# Reading a Binder Against an IPT/TIG Domain, One Edit at a Time

We begin at the surface the binder covers: an edge of exposed strands and neighbouring loops, rich in threonine and serine, with a few hydrophobic side chains and a pair of arginines. The target is an IPT/TIG domain-containing protein from *Streptomyces*. The binder is an 89-residue minibinder made of helices.

Target sequence: MPVPPNQGSTGGGDAVTLTGSHFTGTTDVRYGARRATSFMVISDTTTDTITPSGHGAVPVSVTTAGGTGTVGTFFYLPPPSFRIDPPPAGSRRTRSASPR

Starting binder sequence: SPEREERLEEKLIEAFNDLNVELQAMPAERKEILAAMRQIHRAMRNPASARELGRRAIAALKELRAKYPDLARKLDRMIRRLERILAEN

Modelled complex:
């Protein structure tokens, strides 16, 4: 399932579509300081990317002959955490905490 | 080595970006070509290694070359470049 365009895993590899303007001639796409794993310009307003690994909230930038612009912010979601000890059994909402 | 893997990956990404820039300059039939290249793009999501990334890209470009003879020269240049990168690294 595709993730929302502005968030993804810290391990990268998520397909993210950028929307904006003046994407024709893009030579570089970055998520913070890291290059997108891959990018593909679809139209002057749409660019598909594959995210690199990272952490936190980073600017997403696009570089053309006209310069570098920020097209948005991408949020790296931390991986799920789990406990060694099971949570108390009093709640009937156990699905999120139960291992499969 | 991890440094060699990163260097190989960077060279492959650079080659792919160069192809993308070349295709941006071509107006005709872009929608069908872009749809096919999106499949290549998705193949780059979770490669097992930089070498596997390069092999998948070459396979996909060969499929594109068969579908779009008008792009054969550009795609052949890119395929040869990727093959050279894999052979030298």
């Amino acid at each position: 399932m595709p993730v929302p365009p502005n968030q993804g895993s810290t391990g990268g590899g998520d397909a993210v579509t950028l929307t904006g303007s003046h994407f024709t001639g893009t030579t570089d796409v970055r998520y913070g300081a890291r290059r997108a794993t891959s990018f593909m310009v679809i139209s002057d307003t749409t660019t598909d990317t594959i995210t690199p690994s990272g952490h936190g909230a980073v600017p997403v930038s696009v570089t053309t002959a006209g310069g570098t612009g920020t097209v948005g912010t991408f949020f790296y979601l931390p991986p799920p955490s789990f406990r060694i000890d099971p949570p108390p059994a009093g709640s009937r909402r156990t699905r999120s905490a139960s291992p499969r | 080595s991890p440094e060699r893997e990163e260097r190989l990956e960077e060279k492959l990404i650079e080659a792919f970006n160069d192809l993308n820039v070349e295709l941006q300059a071509m107006p005709a039939e872009r929608k069908e070509i872009l749809a096919a290249m999106r499949q290549i793009h998705r193949a780059m999501r979770n490669p097992a290694s930089a070498r596997e990334l390069g092999r998948r890209a070459i396979a996909a470009l060969k499929e594109l070359r068969a579908k779009y003879p008008d792009l054969a020269r550009k795609l052949d240049r890119m395929i040869r470049r990727l093959e050279r990168i894999l052979a030298e690294n």

On the target, the strand residues T37 to I42 run through the middle of the site. R34, R35 and A36 lie in a loop beside them, G25 and T26 in another, and G13 and D14 near a further edge. Each verdict on binding is a prediction resting on how a modelled interface rates; structures and outcomes alike are computed, not measured.

The template is the best design so far, and every trial edits it. At the outset it has no reliably modelled placement on the target, so its contacts cannot be described.

## Trial 1: I13S

The edit is I13S, in the binder's helix 1. What I13 touches is unknown, because the template has no dependable pose.

The predicted gain is large, and S13 enters the template. Its side chain now hydrogen-bonds to the backbone of target T37 and also rests against that residue. A small polar side chain plausibly suits this polar spot better than a greasy isoleucine.

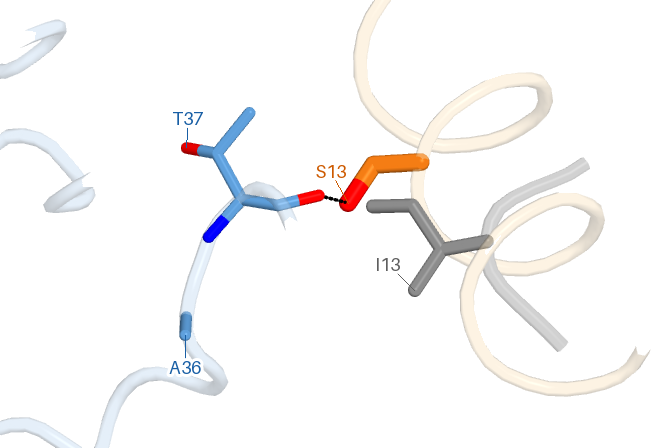
Close-up of I13S with target residues A36 and T37; the old side chain is gray, the new one orange and the target's residues blue. Only one of the repeated predictions is pictured each time, with dashes for its possible hydrogen bonds; the text follows the consensus of the predictions, so the two can differ.

## Trial 2: S13F and M44F

Two edits arrive together: S13F in helix 1 and M44F in helix 2. In the template, S13 hydrogen-bonds to the T37 backbone and M44 packs against T37.

Predicted affinity decreases, and the template stays. F13 still leans on T37 but has no hydrogen bond, while F44 touches nothing on the target. Binder N17 loses its hydrogen bonds to the backbones of A36 and F39, and D18 its salt bridge with R35. Phenylalanine cannot replace serine's side-chain hydrogen bond, which may be part of the cost, but the two edits cannot be separated.

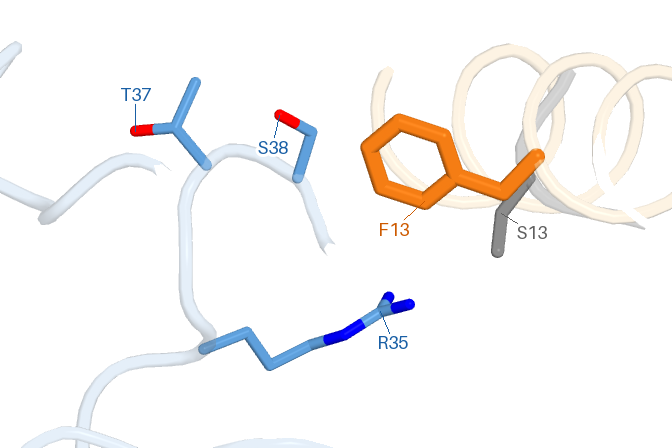
Close-up of S13F, with the old binder laid onto the new pose and target residues R35, T37 and S38 drawn.

## Trial 3: Q24T

The edit is Q24T, in helix 1. Q24 reaches the backbones of target G25 and T26 with side-chain hydrogen bonds, and packs on V41.

The change is computed to be strongly unfavorable, so Q24 remains. The model no longer offers a dependable pose, and T24's contacts cannot be read. Threonine is shorter and lacks the amide group, so it probably cannot make the same reach.

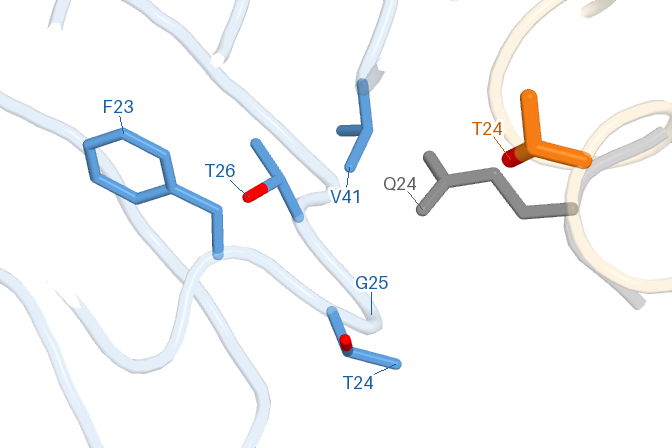
Close-up of Q24T with target residues F23, T24, G25, T26 and V41.

## Trial 4: E6D

The edit is E6D, near the start of helix 1. In this template E6 has no lasting contact with the target.

The edited design is expected to be a weaker binder, and E6 stays. D6 makes no lasting contact either. The charge is unchanged and the side chain merely shorter, so the contacts do not explain the loss.

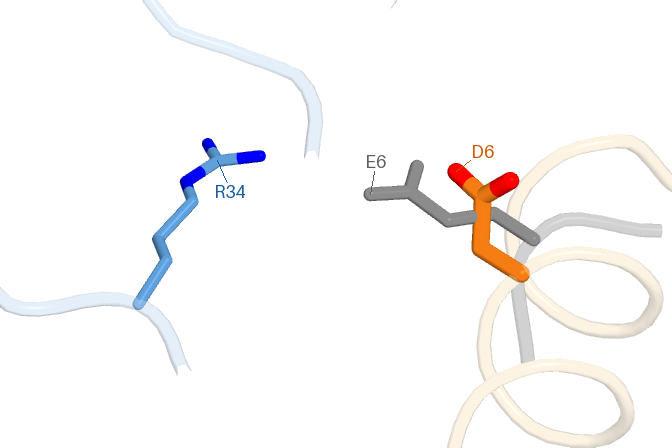
Close-up of E6D with target residue R34.

## Trial 5: Q24N

We return to helix 1 with Q24N. The template's Q24 still bonds to the backbones of G25 and T26 and packs on V41.

There is a large predicted loss, and the template is kept. Again no dependable pose emerges. Asparagine keeps the amide but is one carbon shorter, which suggests that length matters here as well as polarity.

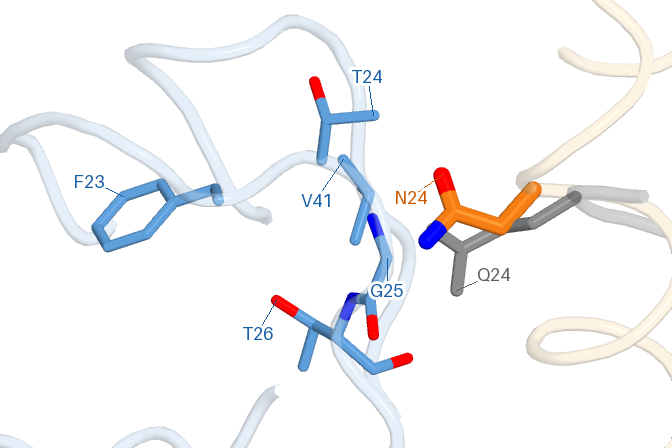
Close-up of Q24N with target residues F23, T24, G25, T26 and V41.

## Trial 6: S13N and R38Y

This trial pairs S13N in helix 1 with R38Y in helix 2. S13 bonds to the T37 backbone; R38 packs on target M40 and I42 and forms a salt bridge with D48.

Predicted affinity decreases sharply, and neither edit is carried forward. The pose becomes unreliable, so the new contacts are unknown. Tyrosine cannot supply arginine's positive charge opposite D48, a plausible contributor, though S13N may matter just as much.

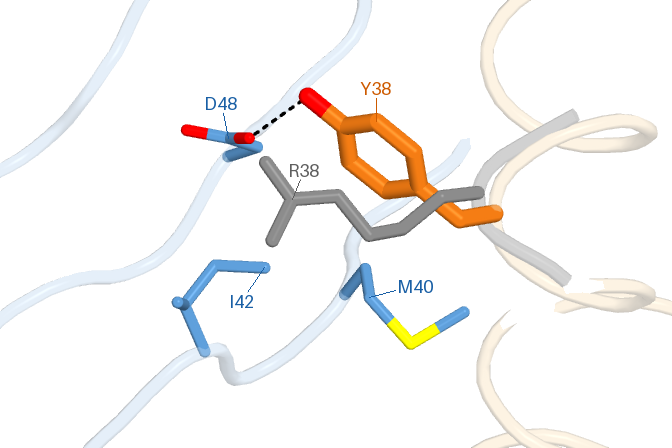
Close-up of R38Y with target residues M40, I42 and D48.

## Trial 7: N17A and N46H

The edits are N17A in helix 1 and N46H in the loop after helix 2. N17 hydrogen-bonds to the backbones of A36 and F39 and packs on S38 and F39. N46 has no lasting target contact.

The pair is computed to be highly favorable, and both edits join the template. A17 makes only slight contact with T27, R35 and F39. H46 packs on G13 and D14, hydrogen-bonds to D14, and pairs backbone to backbone with G13. Elsewhere, E6 gains a salt bridge with R34 and E9 a hydrogen bond to the S53 backbone, while S13 loses its bond to T37 and D18 its salt bridge with R35. Histidine's polar ring probably suits the acidic D14, but the gain belongs to the pair.

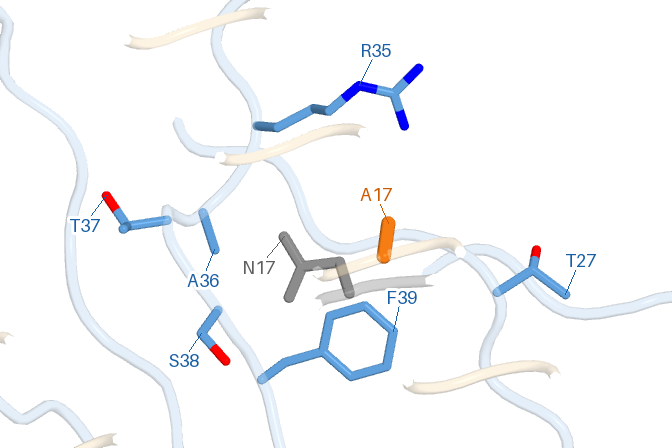
Close-up of N17A with target residues T27, R35, A36, T37, S38 and F39.

## Trial 8: H46F and L53E

Here H46F, in the loop, comes with L53E, in helix 3. H46 holds G13 and D14 as just described; L53 packs on T37.

The result is expected to be a much weaker binder, and the template stands. Neither F46 nor E53 keeps a lasting target contact. The E6 and E9 contacts with R34 and S53 also vanish, although N20 gains a hydrogen bond to the V41 backbone. Phenylalanine cannot hydrogen-bond to D14 through its side chain, a likely part of the problem; the share due to L53E is unknown.

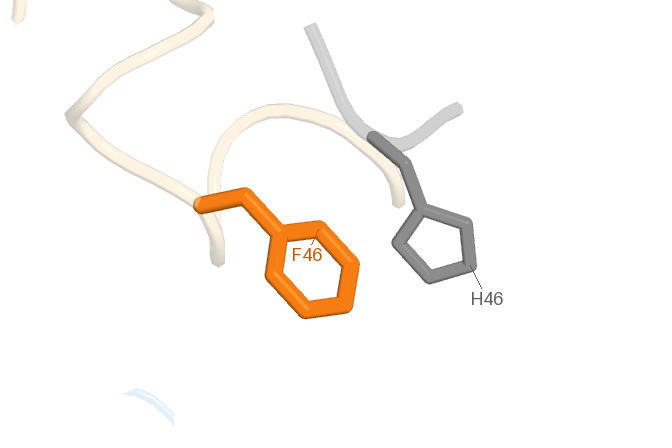
Close-up of H46F, with the old binder laid onto the new pose and no target residue close enough to be drawn.

## Trial 9: H41W

The edit is H41W, in helix 2. H41 hydrogen-bonds to target S38 and packs on S38, F39, T49 and I50.

A large predicted loss follows, and H41 is retained. W41 keeps the S38 hydrogen bond and packs on S38, M40 and I50, but no longer on F39 or T49. R30 loses its bond to the I42 backbone, and M44 its packing on I50. The bulkier ring may disturb its neighbours.

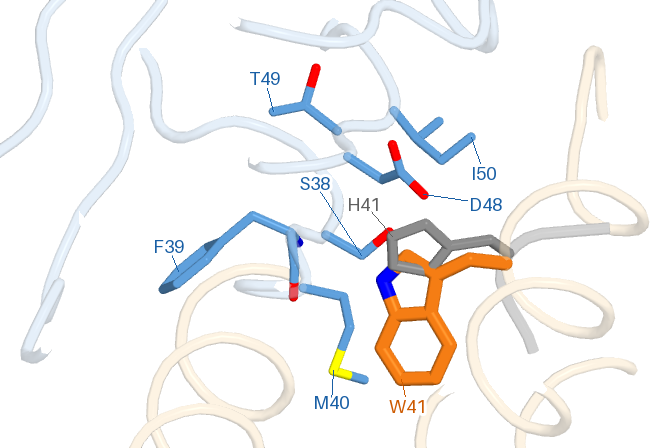
Close-up of H41W with target residues S38, F39, M40, D48, T49 and I50.

## Trial 10: S13W

Now S13W is tried alone in helix 1. In the current template, S13 packs on R35 and T37 without its earlier hydrogen bond.

Predicted affinity decreases greatly, so serine stays. W13 keeps both packing contacts and even adds a hydrogen bond to the A36 backbone, yet E9 loses its bonds to S53 and E6 its packing on R34. Tryptophan's size is the likeliest difficulty.

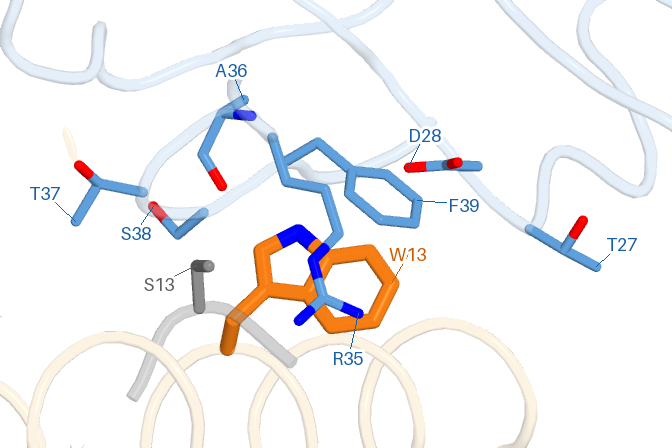
Close-up of S13W with target residues T27, D28, R35, A36, T37, S38 and F39.

## Trial 11: N20A

The edit is N20A, in helix 1. N20 hydrogen-bonds to the F39 backbone and packs on F39.

The edit is computed to be favorable, and A20 enters the template. It still packs on F39, without the hydrogen bond; H41 gives up its contact with T49. The lost contacts do not explain a gain, though a small nonpolar side chain may sit more comfortably beside an aromatic one.

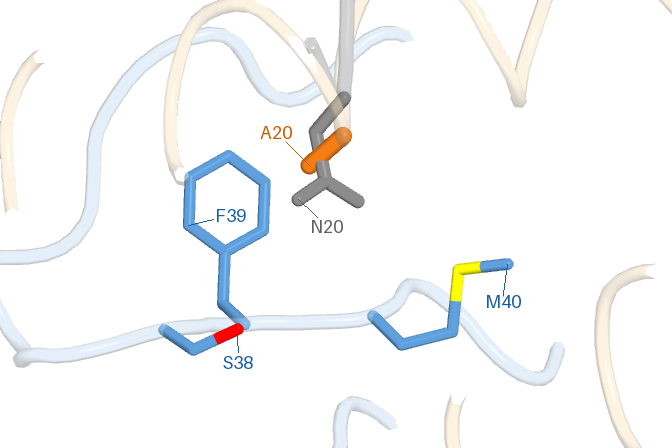
Close-up of N20A with target residues S38, F39 and M40.

## Trial 12: E14M

The edit is E14M, in helix 1, where E14 packs on target R35.

Predicted affinity is essentially unchanged, and the template is not replaced. M14 packs on R35 too. Methionine has no charge, so the packing here probably depends little on one.

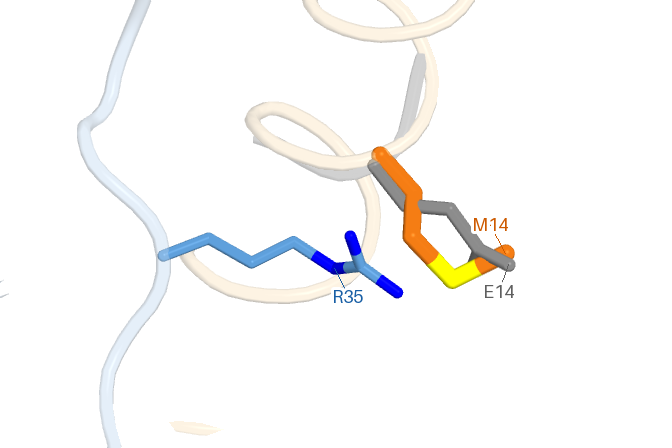
Close-up of E14M with target residue R35.

## Trial 13: E14D and R30M

Two edits share this trial: E14D in helix 1 and R30M in helix 2. E14 packs on R35, and R30 hydrogen-bonds to the I42 backbone.

The pair is predicted to bind less well, and neither edit is kept. D14 forms a salt bridge with R35, but M30 only grazes M40, and H46 loses a side-chain bond to the G13 backbone. Methionine cannot replace arginine's hydrogen bond, a possible cause, though the edits remain entangled.

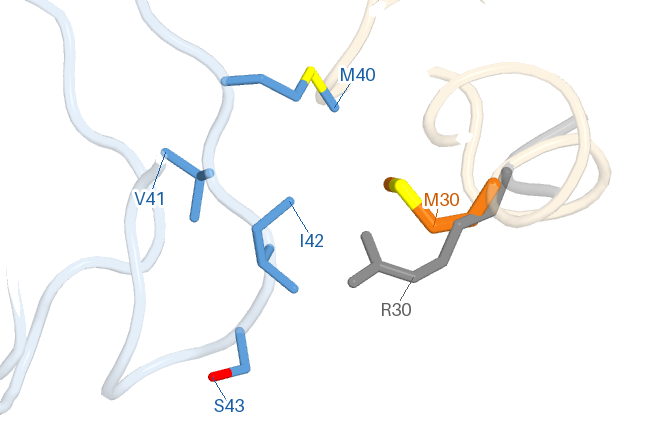
Close-up of R30M with target residues M40, V41, I42 and S43.

## Trial 14: R30Y

R30Y changes that helix 2 position alone. The template's R30 bonds to the I42 backbone.

This, too, is computed to be unfavorable, and R30 stays. Y30 packs on M40 and bonds to the V41 backbone, while R38 regains its salt bridge with D48. Against that, L34 loses its packing on M40, M44 on I50 and E6 on R34. The new aromatic ring may upset the surrounding packing.

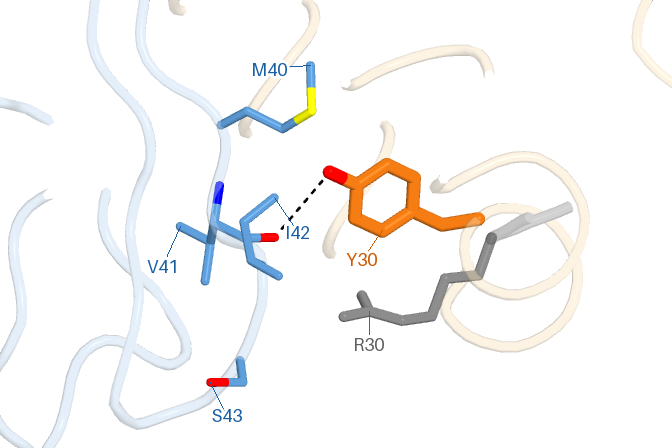
Close-up of R30Y with target residues M40, V41, I42 and S43.

## Trial 15: P47L

The edit is P47L, in the loop beside H46. P47 makes only marginal contact with G13.

The edited binder is expected to be weaker, and proline remains. L47 has no lasting target contact. R45 loses its bond to the G13 backbone and R30 its bond to I42, although E14 gains a salt bridge with R35. Proline is the more rigid residue, so the loop may hold its shape less well without it.

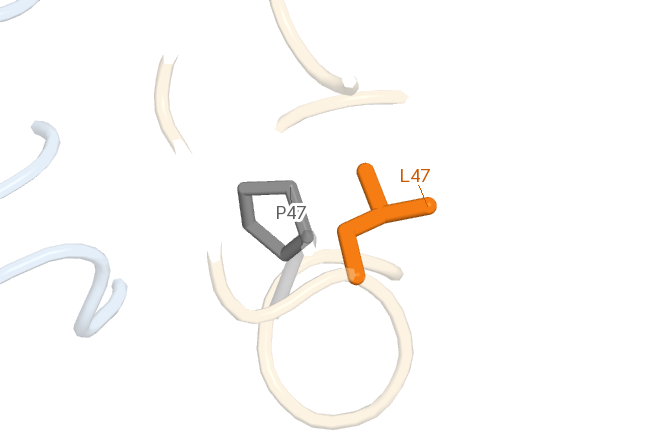
Close-up of P47L, with the old binder laid onto the new pose and no target residue close enough to be drawn.

## Trial 16: E10R

The edit is E10R, in helix 1. E10 makes only a faint contact with R35.

There is no real change in predicted affinity, and the template stands. R10 touches nothing lasting, as might be expected of one positive charge near another. E6 loses packing on R34 and H46 a bond to the G13 backbone, while R30 gains one to V41.

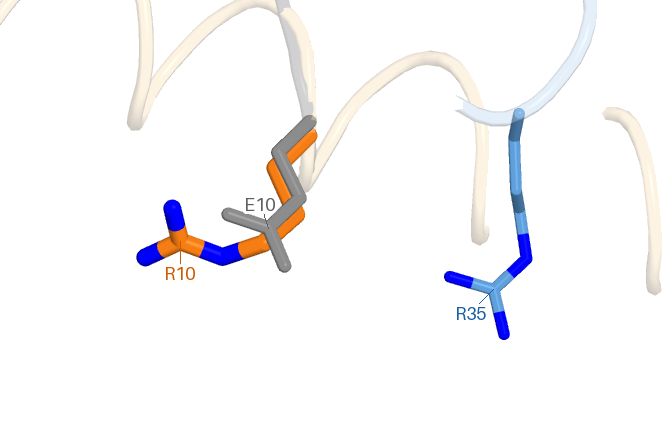
Close-up of E10R with target residue R35.

## The design we end with

The overall best is the template set in trial 11, carrying I13S, N17A, N46H and N20A. It is predicted to be far stronger than the start, with a confidently modelled interface.

Final binder sequence: SPEREERLEEKLSEAFADLAVELQAMPAERKEILAAMRQIHRAMRHPASARELGRRAIAALKELRAKYPDLARKLDRMIRRLERILAEN

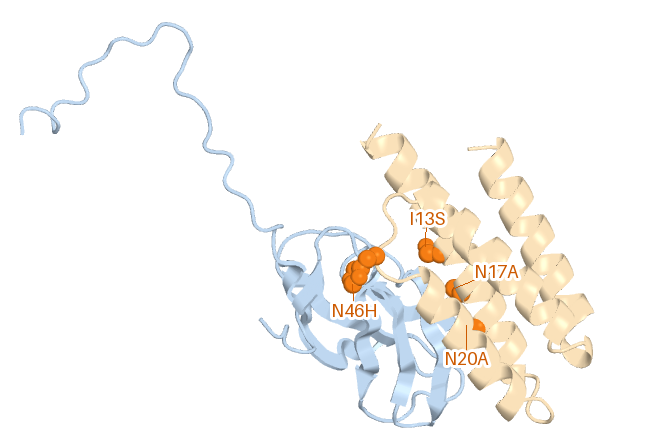
The whole final complex, with the target pale blue, the binder pale orange and the side chains that differ from the start shown as orange spheres.

## What this target wants from a binder

The predictions favor a small side chain at position 13, facing R35 and T37: serine does well, and tryptophan alone costs a great deal. Position 24 needs glutamine's length and amide to reach G25 and T26; both shorter replacements fail badly.

Across the central strand, they favor histidine at 41, against S38, F39 and I50, and alanine at 20, beside F39. Arginine at 30 is preferred to tyrosine, with its bond to the I42 backbone the probable asset. I33, L34 and M37 supply hydrophobic packing on M40, though no trial tests them.

At the G13 and D14 edge, a polar histidine at 46 looks valuable, supported by P47. Its evidence comes from paired edits, as does that for alanine at 17 and leucine at 53. Near the target's arginines, glutamate at 6 is favored over aspartate, while positions 10 and 14 tolerate the single changes tried.

What to avoid is bulky aromatic rings at 13, 30 and 41, and shortened side chains at 24. A new contact is not enough by itself: several edits gain one and are still predicted to bind less well.